An arginine is the residue to notice first on this site: a positive charge on a helical surface that is otherwise mostly greasy, with leucine, alanine, valine, isoleucine, tyrosine and phenylalanine around it. The target is a STAS/SEC14 domain-containing protein from Bacteroidota, and the binder is a nanobody, a single antibody domain that makes contact mostly through three loops, CDR1, CDR2 and CDR3. Every structure and every binding outcome below is computed, not measured in a lab. Whether any of these designs really binds is unknown.

Target sequence: MKNNLLYKIKKDSKGDYLYIKSDDIITLESKINLLESFKNNKALPRNLRIFDSAGSSKLSFTLSGVRELMKKATEVTEEFDSIKYAIILNTALYVAYVIFAETITANSKFSIKVFSTLKAAKIWLEK
Starting nanobody: QVQLQESGGGLVQPGGSLRLSCAASGTTFSILAQGWYRQAPGKERELVASIILGDLTDYAESVEGRFTISRDNVKNTLYLQMNSLKPEDTAMYYCRDMVTKSWGQGTQVTVSS

Numbering simply runs along each chain as shown, so it won't match the usual antibody schemes. The arginine is the target's Arg67. In the starting model, the binder's Asp58 in CDR2 forms a salt bridge with it and also touches the target's Leu63 and Phe100. Nearby in CDR2, Ser50 rests on Phe100, Ile52 on Leu63 and Ala96, and Leu53 on Leu93. From CDR1, Leu32 covers Ala96. CDR3 supplies Met98, against the target's Thr103, and Lys101, which pairs with the target's Glu102. So there is an oily centre with a charged pair on either side. Each design below changes the running best at that point, and you can try guessing each result from the replacement alone.

The first design is Leu56Ile, in CDR2. Binding after Leu56Ile is predicted to be the same, so the starting nanobody remains the running best. Leu56 makes only light contact with the target's Leu63, Leu93 and Tyr97, while Ile56 settles against Leu63. The two side chains are equally oily and nearly equal in size, which probably explains why so little changes.

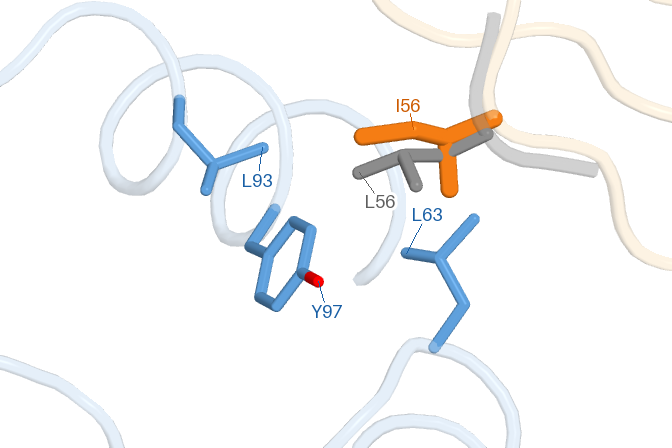
Close-up of Leu56Ile near the target's Leu63, Leu93 and Tyr97, with the old side chain in gray, the new one in orange and the target's residues in blue. These views use one predicted model apiece and draw its polar contacts as dashes; only those that persist from model to model count as bonds in the text.

The next design is Met98Phe, in CDR3. The Met98Phe variant's predicted grip on the target is tighter than before, and it becomes the running best. Both side chains lie against the target's Thr103, so the list of contacts doesn't show where the gain comes from. A plausible inference is that the flat, rigid aromatic ring fills this spot better than methionine's flexible chain.

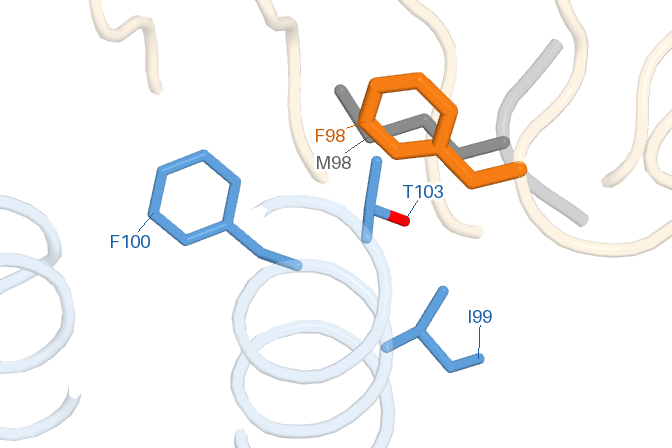
Close-up of Met98Phe, with the target's Ile99, Phe100 and Thr103.

Position 98 comes up again with Phe98Ile. The Phe98Ile change is predicted to hurt binding badly, so Phe98 stays. Phe98 sits against the target's Thr103, but with Ile98 the model can't place the nanobody on the target with any confidence, which leaves no new contacts to read. Isoleucine is still oily, so the likely problem is its smaller size and missing ring.

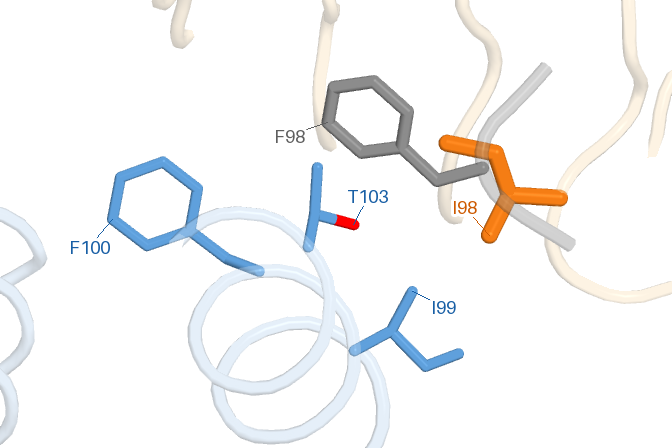
Close-up of Phe98Ile, with the target's Ile99, Phe100 and Thr103.

Next is Lys101Leu, also in CDR3. The predicted outcome of Lys101Leu is a large loss of binding to the target, and the running best is unchanged. Lys101 forms a salt bridge with the target's Glu102, although it also sits near the target's Lys113, a like charge. With Leu101 the nanobody again has no reliable placement. Leucine carries no charge and can't pair with Glu102, and that probably outweighs any relief from moving a positive charge away from Lys113.

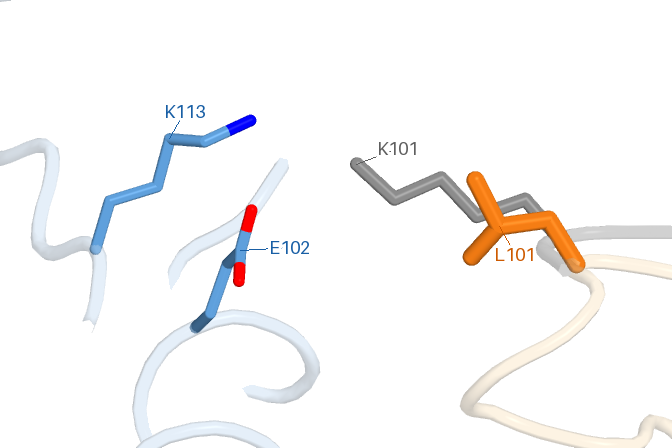
Close-up of Lys101Leu, with the target's Glu102 and Lys113.

The following design is Phe98Ser. Binding after Phe98Ser is predicted to be much weaker, so the running best keeps its phenylalanine. Where Phe98 lies firmly against the target's Thr103, Ser98 only grazes Thr103 and Ile99. Serine is small and polar, so it probably leaves much of the space once filled by the ring empty.

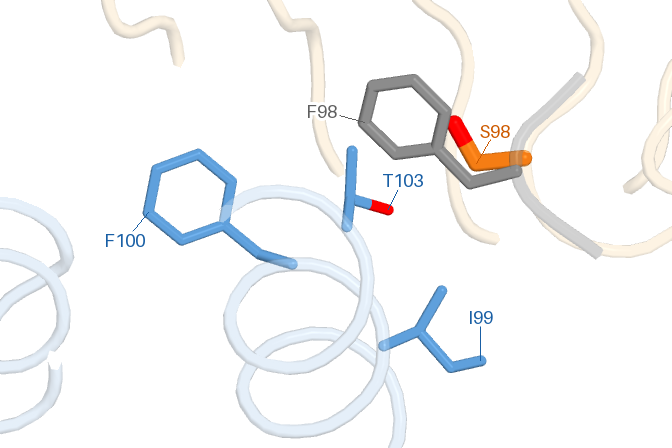
Close-up of Phe98Ser, with the target's Ile99, Phe100 and Thr103.

Now two replacements in CDR2 together: Ser50Phe + Asp58Gln. The Ser50Phe + Asp58Gln variant's predicted grip on the target is looser than before, and it isn't carried forward. Phe50 reaches more of the target than Ser50 did, touching Ile99 and Thr103 as well as Phe100. Gln58 keeps contact with Leu63 and Phe100 and hydrogen-bonds to Ser64 and Arg67, but the salt bridge to Arg67 is gone. Elsewhere, Phe98 gains Ile99, Leu32 shifts from Ala96 to Ala92, and Lys101 loses its salt bridge with Glu102. Losing both charged pairs is a likely reason for the drop, but the design can't say which replacement is to blame.

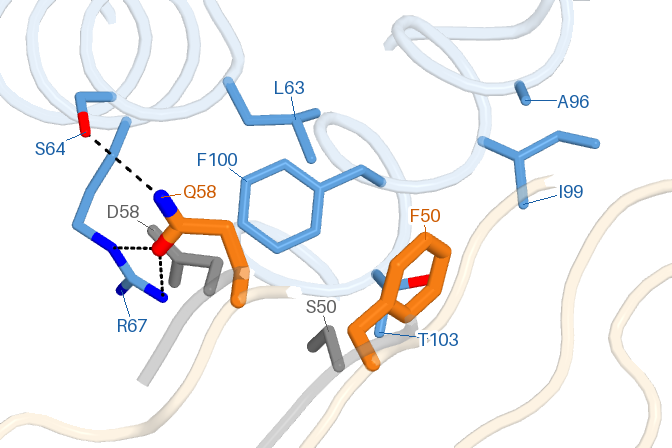
Close-up of Asp58Gln and Ser50Phe, with the target's Leu63, Ser64, Arg67, Ala96, Ile99, Phe100 and Thr103.

Phe29Leu, in CDR1, is next. The Phe29Leu change is predicted to be neutral for binding, so the running best stays as it was. Neither Phe29 nor Leu29 has a steady contact with the target. Swapping one oily residue for another away from the interface would be expected to matter little.

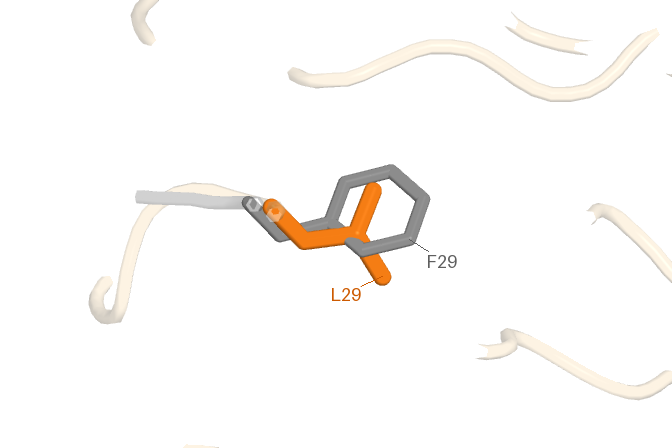
Close-up of Phe29Leu, where no target residue is close enough to be drawn.

A little further along CDR1 comes Leu32Tyr. The predicted outcome of Leu32Tyr is a gain in binding to the target, and it becomes the running best. Leu32 touches the target's Ala96 and Ile99; Tyr32 keeps both and adds Ala92 and Val95. Leu53 also picks up Ala96. The larger aromatic side chain probably helps by covering more of this oily helix.

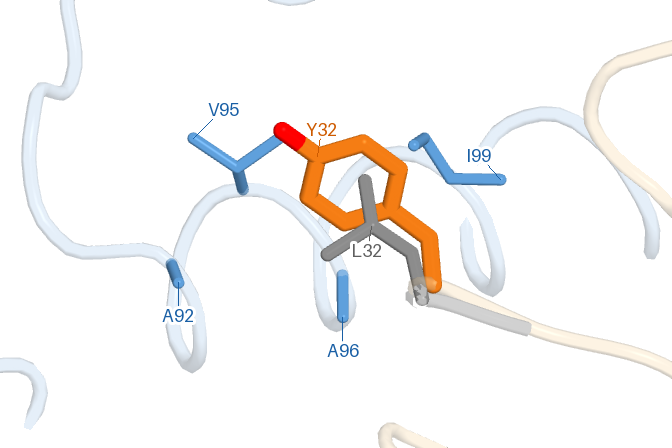
Close-up of Leu32Tyr, with the target's Ala92, Val95, Ala96 and Ile99.

Next door is Ile31Pro. Binding after Ile31Pro is predicted to be the same, so Ile31 stays in the running best. Neither residue has a steady contact with the target, which fits the lack of effect.

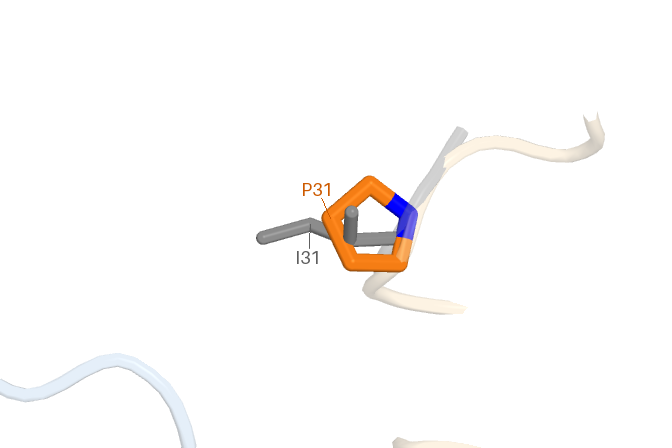
Close-up of Ile31Pro, where no target residue is close enough to be drawn.

The next design is a pair, Phe29Leu + Asp55Gly, in CDR1 and CDR2. The Phe29Leu + Asp55Gly variant's predicted grip on the target is tighter than before, and it becomes the running best. None of the four side chains involved, old or new, has a steady contact with the target, yet the rest of CDR2 resettles. Ile52 trades Phe100 for Tyr97, Leu53 trades Leu93 and Ala96 for Ala92, and Leu56 gains Tyr97. Glycine is the most flexible residue, so it may let the loop adjust, but that is only an inference. Phe29Leu was neutral alone in an earlier background, and Asp55Gly is never tested alone, so the credit can't be divided.

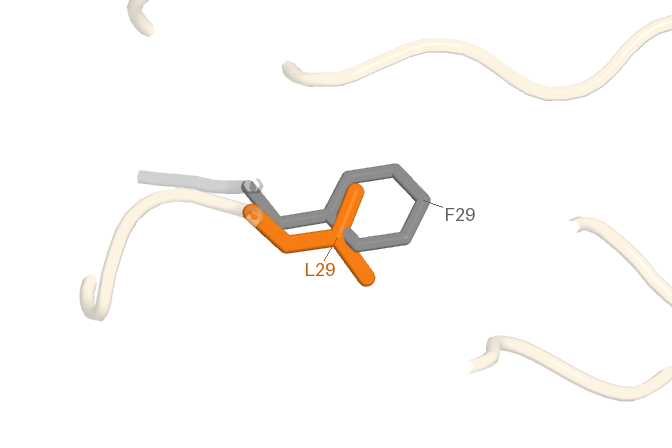
Close-up of Phe29Leu, where no target residue is close enough to be drawn.

Back in CDR3 is Phe98Trp. The Phe98Trp change is predicted to hurt binding, so phenylalanine remains. Trp98 touches the target's Ile99 and Phe100 as well as Thr103, more than Phe98 manages. Meanwhile Leu56 gains Leu63 and Asp58 loses it. Tryptophan is the bulkier aromatic, and it may push its neighbours out of a better fit.

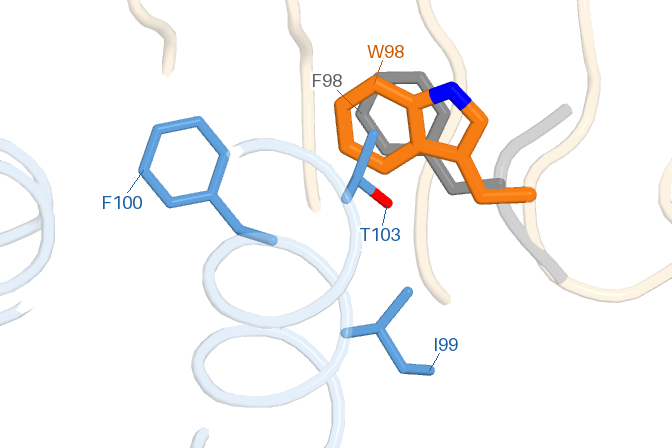
Close-up of Phe98Trp, with the target's Ile99, Phe100 and Thr103.

Another pair follows: Leu56Phe + Phe98Asn. The predicted outcome of Leu56Phe + Phe98Asn is a large loss of binding to the target, and the running best holds. Phe56 leaves the target's Tyr97 for Leu63 and Leu93, while Asn98 still touches Thr103. Putting a small polar residue where the ring was is a reasonable suspect, given how Phe98Ser fared, but the two replacements aren't separated here.

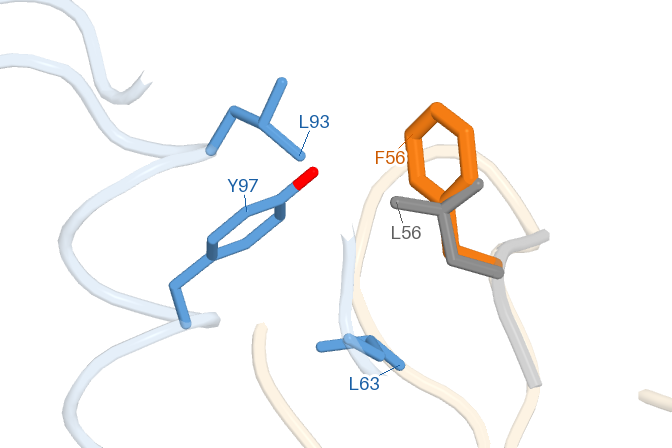
Close-up of Leu56Phe, with the target's Leu63, Leu93 and Tyr97.

Ser50His, in CDR2, is next. Binding after Ser50His is predicted to be much weaker, so Ser50 stays. Both residues touch the target's Phe100, so the contacts don't explain the result. Histidine is much larger than serine, and crowding is a possible cause.

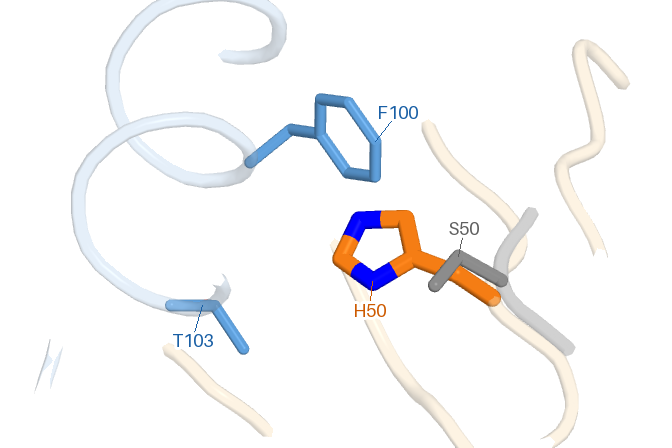
Close-up of Ser50His, with the target's Phe100 and Thr103.

Three residues along is Leu53Tyr. The Leu53Tyr variant's predicted grip on the target is no tighter or looser than before, and the running best keeps leucine. Leu53 touches the target's Ala92; Tyr53 touches Ala92 and Leu93. The extra contact brings no predicted benefit, perhaps because leucine already suits this oily patch.

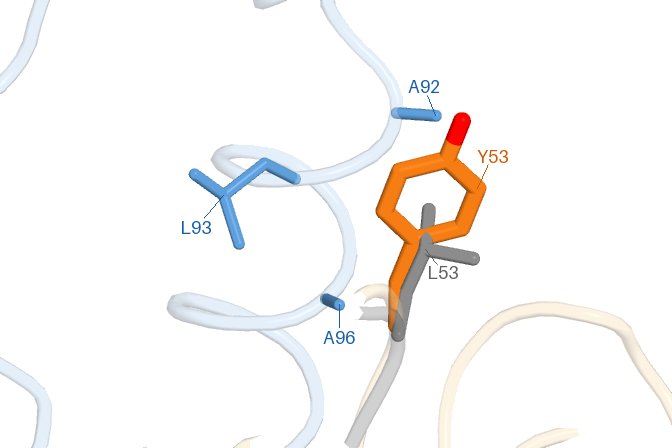
Close-up of Leu53Tyr, with the target's Ala92, Leu93 and Ala96.

In CDR1 there is Ala33Tyr. The Ala33Tyr change is predicted to hurt binding badly, and it is dropped. Ala33 just brushes the target's Ile99, whereas Tyr33 makes fuller contact with Ile99, Phe100 and Thr103. Leu56 also gains Leu63. In exchange, Asp58 loses Leu63 and Lys101 loses its salt bridge with Glu102. The likely reading is that a large side chain here disturbs better-placed neighbours.

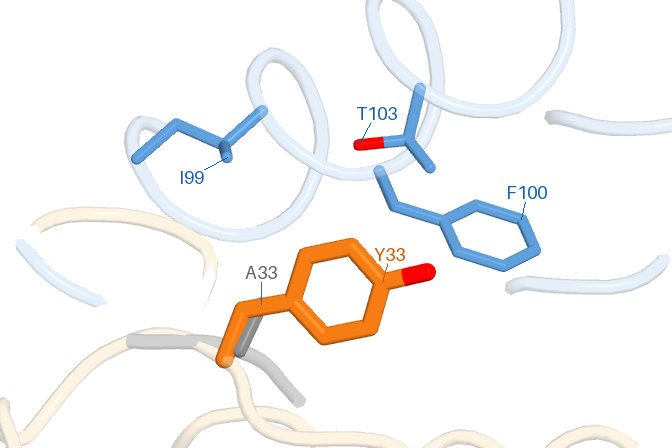
Close-up of Ala33Tyr, with the target's Ile99, Phe100 and Thr103.

The last design is Leu56Ile + Asp58Pro, both in CDR2. The predicted outcome of Leu56Ile + Asp58Pro is a large loss of binding to the target, so the running best stands. Ile56 moves from the target's Tyr97 to Leu63, and Ile52 likewise swaps Tyr97 for Phe100. Pro58 still touches Leu63 and Phe100 but loses Arg67 altogether, salt bridge included. Proline has no charge to offer the arginine, which probably matters, though the pair doesn't isolate it.

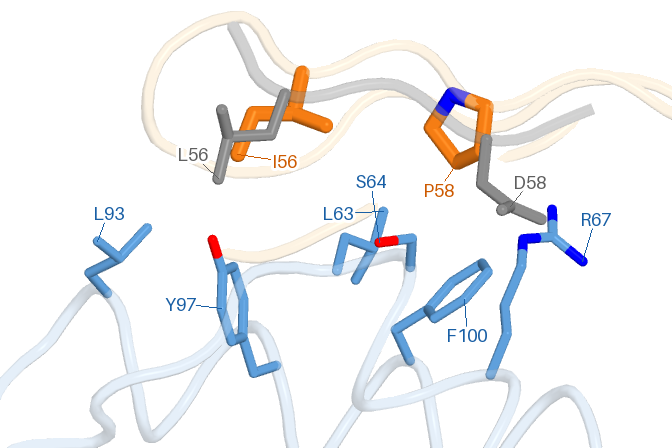
Close-up of Asp58Pro and Leu56Ile, with the target's Leu63, Ser64, Arg67, Leu93, Tyr97 and Phe100.

The best design overall is therefore the starting nanobody with Met98Phe, Leu32Tyr and Phe29Leu + Asp55Gly, and its predicted binding is far stronger than the start's.

Final nanobody: QVQLQESGGGLVQPGGSLRLSCAASGTTLSIYAQGWYRQAPGKERELVASIILGGLTDYAESVEGRFTISRDNVKNTLYLQMNSLKPEDTAMYYCRDFVTKSWGQGTQVTVSS

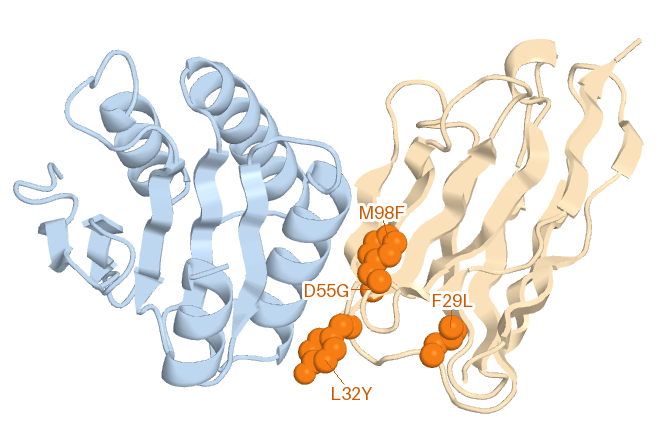
The whole final complex, with the target in pale blue, the binder in pale orange, and the side chains that differ from the start as orange spheres.

As for what this target wants, the predictions favor an oily, partly aromatic centre held between two charged pairs. At 98, phenylalanine does best: methionine is weaker, tryptophan is worse, and isoleucine and serine are much worse. At 32, tyrosine beats leucine by spreading over the target's Ala92, Val95, Ala96 and Ile99. Position 53 accepts leucine or tyrosine, and position 56 is oily throughout, with isoleucine matching leucine when tested alone.

Keep a positive charge at 101 for the target's Glu102. A negative charge at 58 for Arg67 looks just as sensible, but with less certainty, since both replacements there came with a partner. Keep 33 and 50 small: tyrosine at 33 and histidine at 50 are both predicted to be very costly, even though neither loses its own contact with the target. Position 55 may prefer glycine, but only the pair with Phe29Leu supports that. The broader lesson is that extra contacts aren't a goal in themselves. Several bulky replacements here touch more of the target and are still predicted to bind less well, so check what happens to the neighbours, and to the salt bridges above all.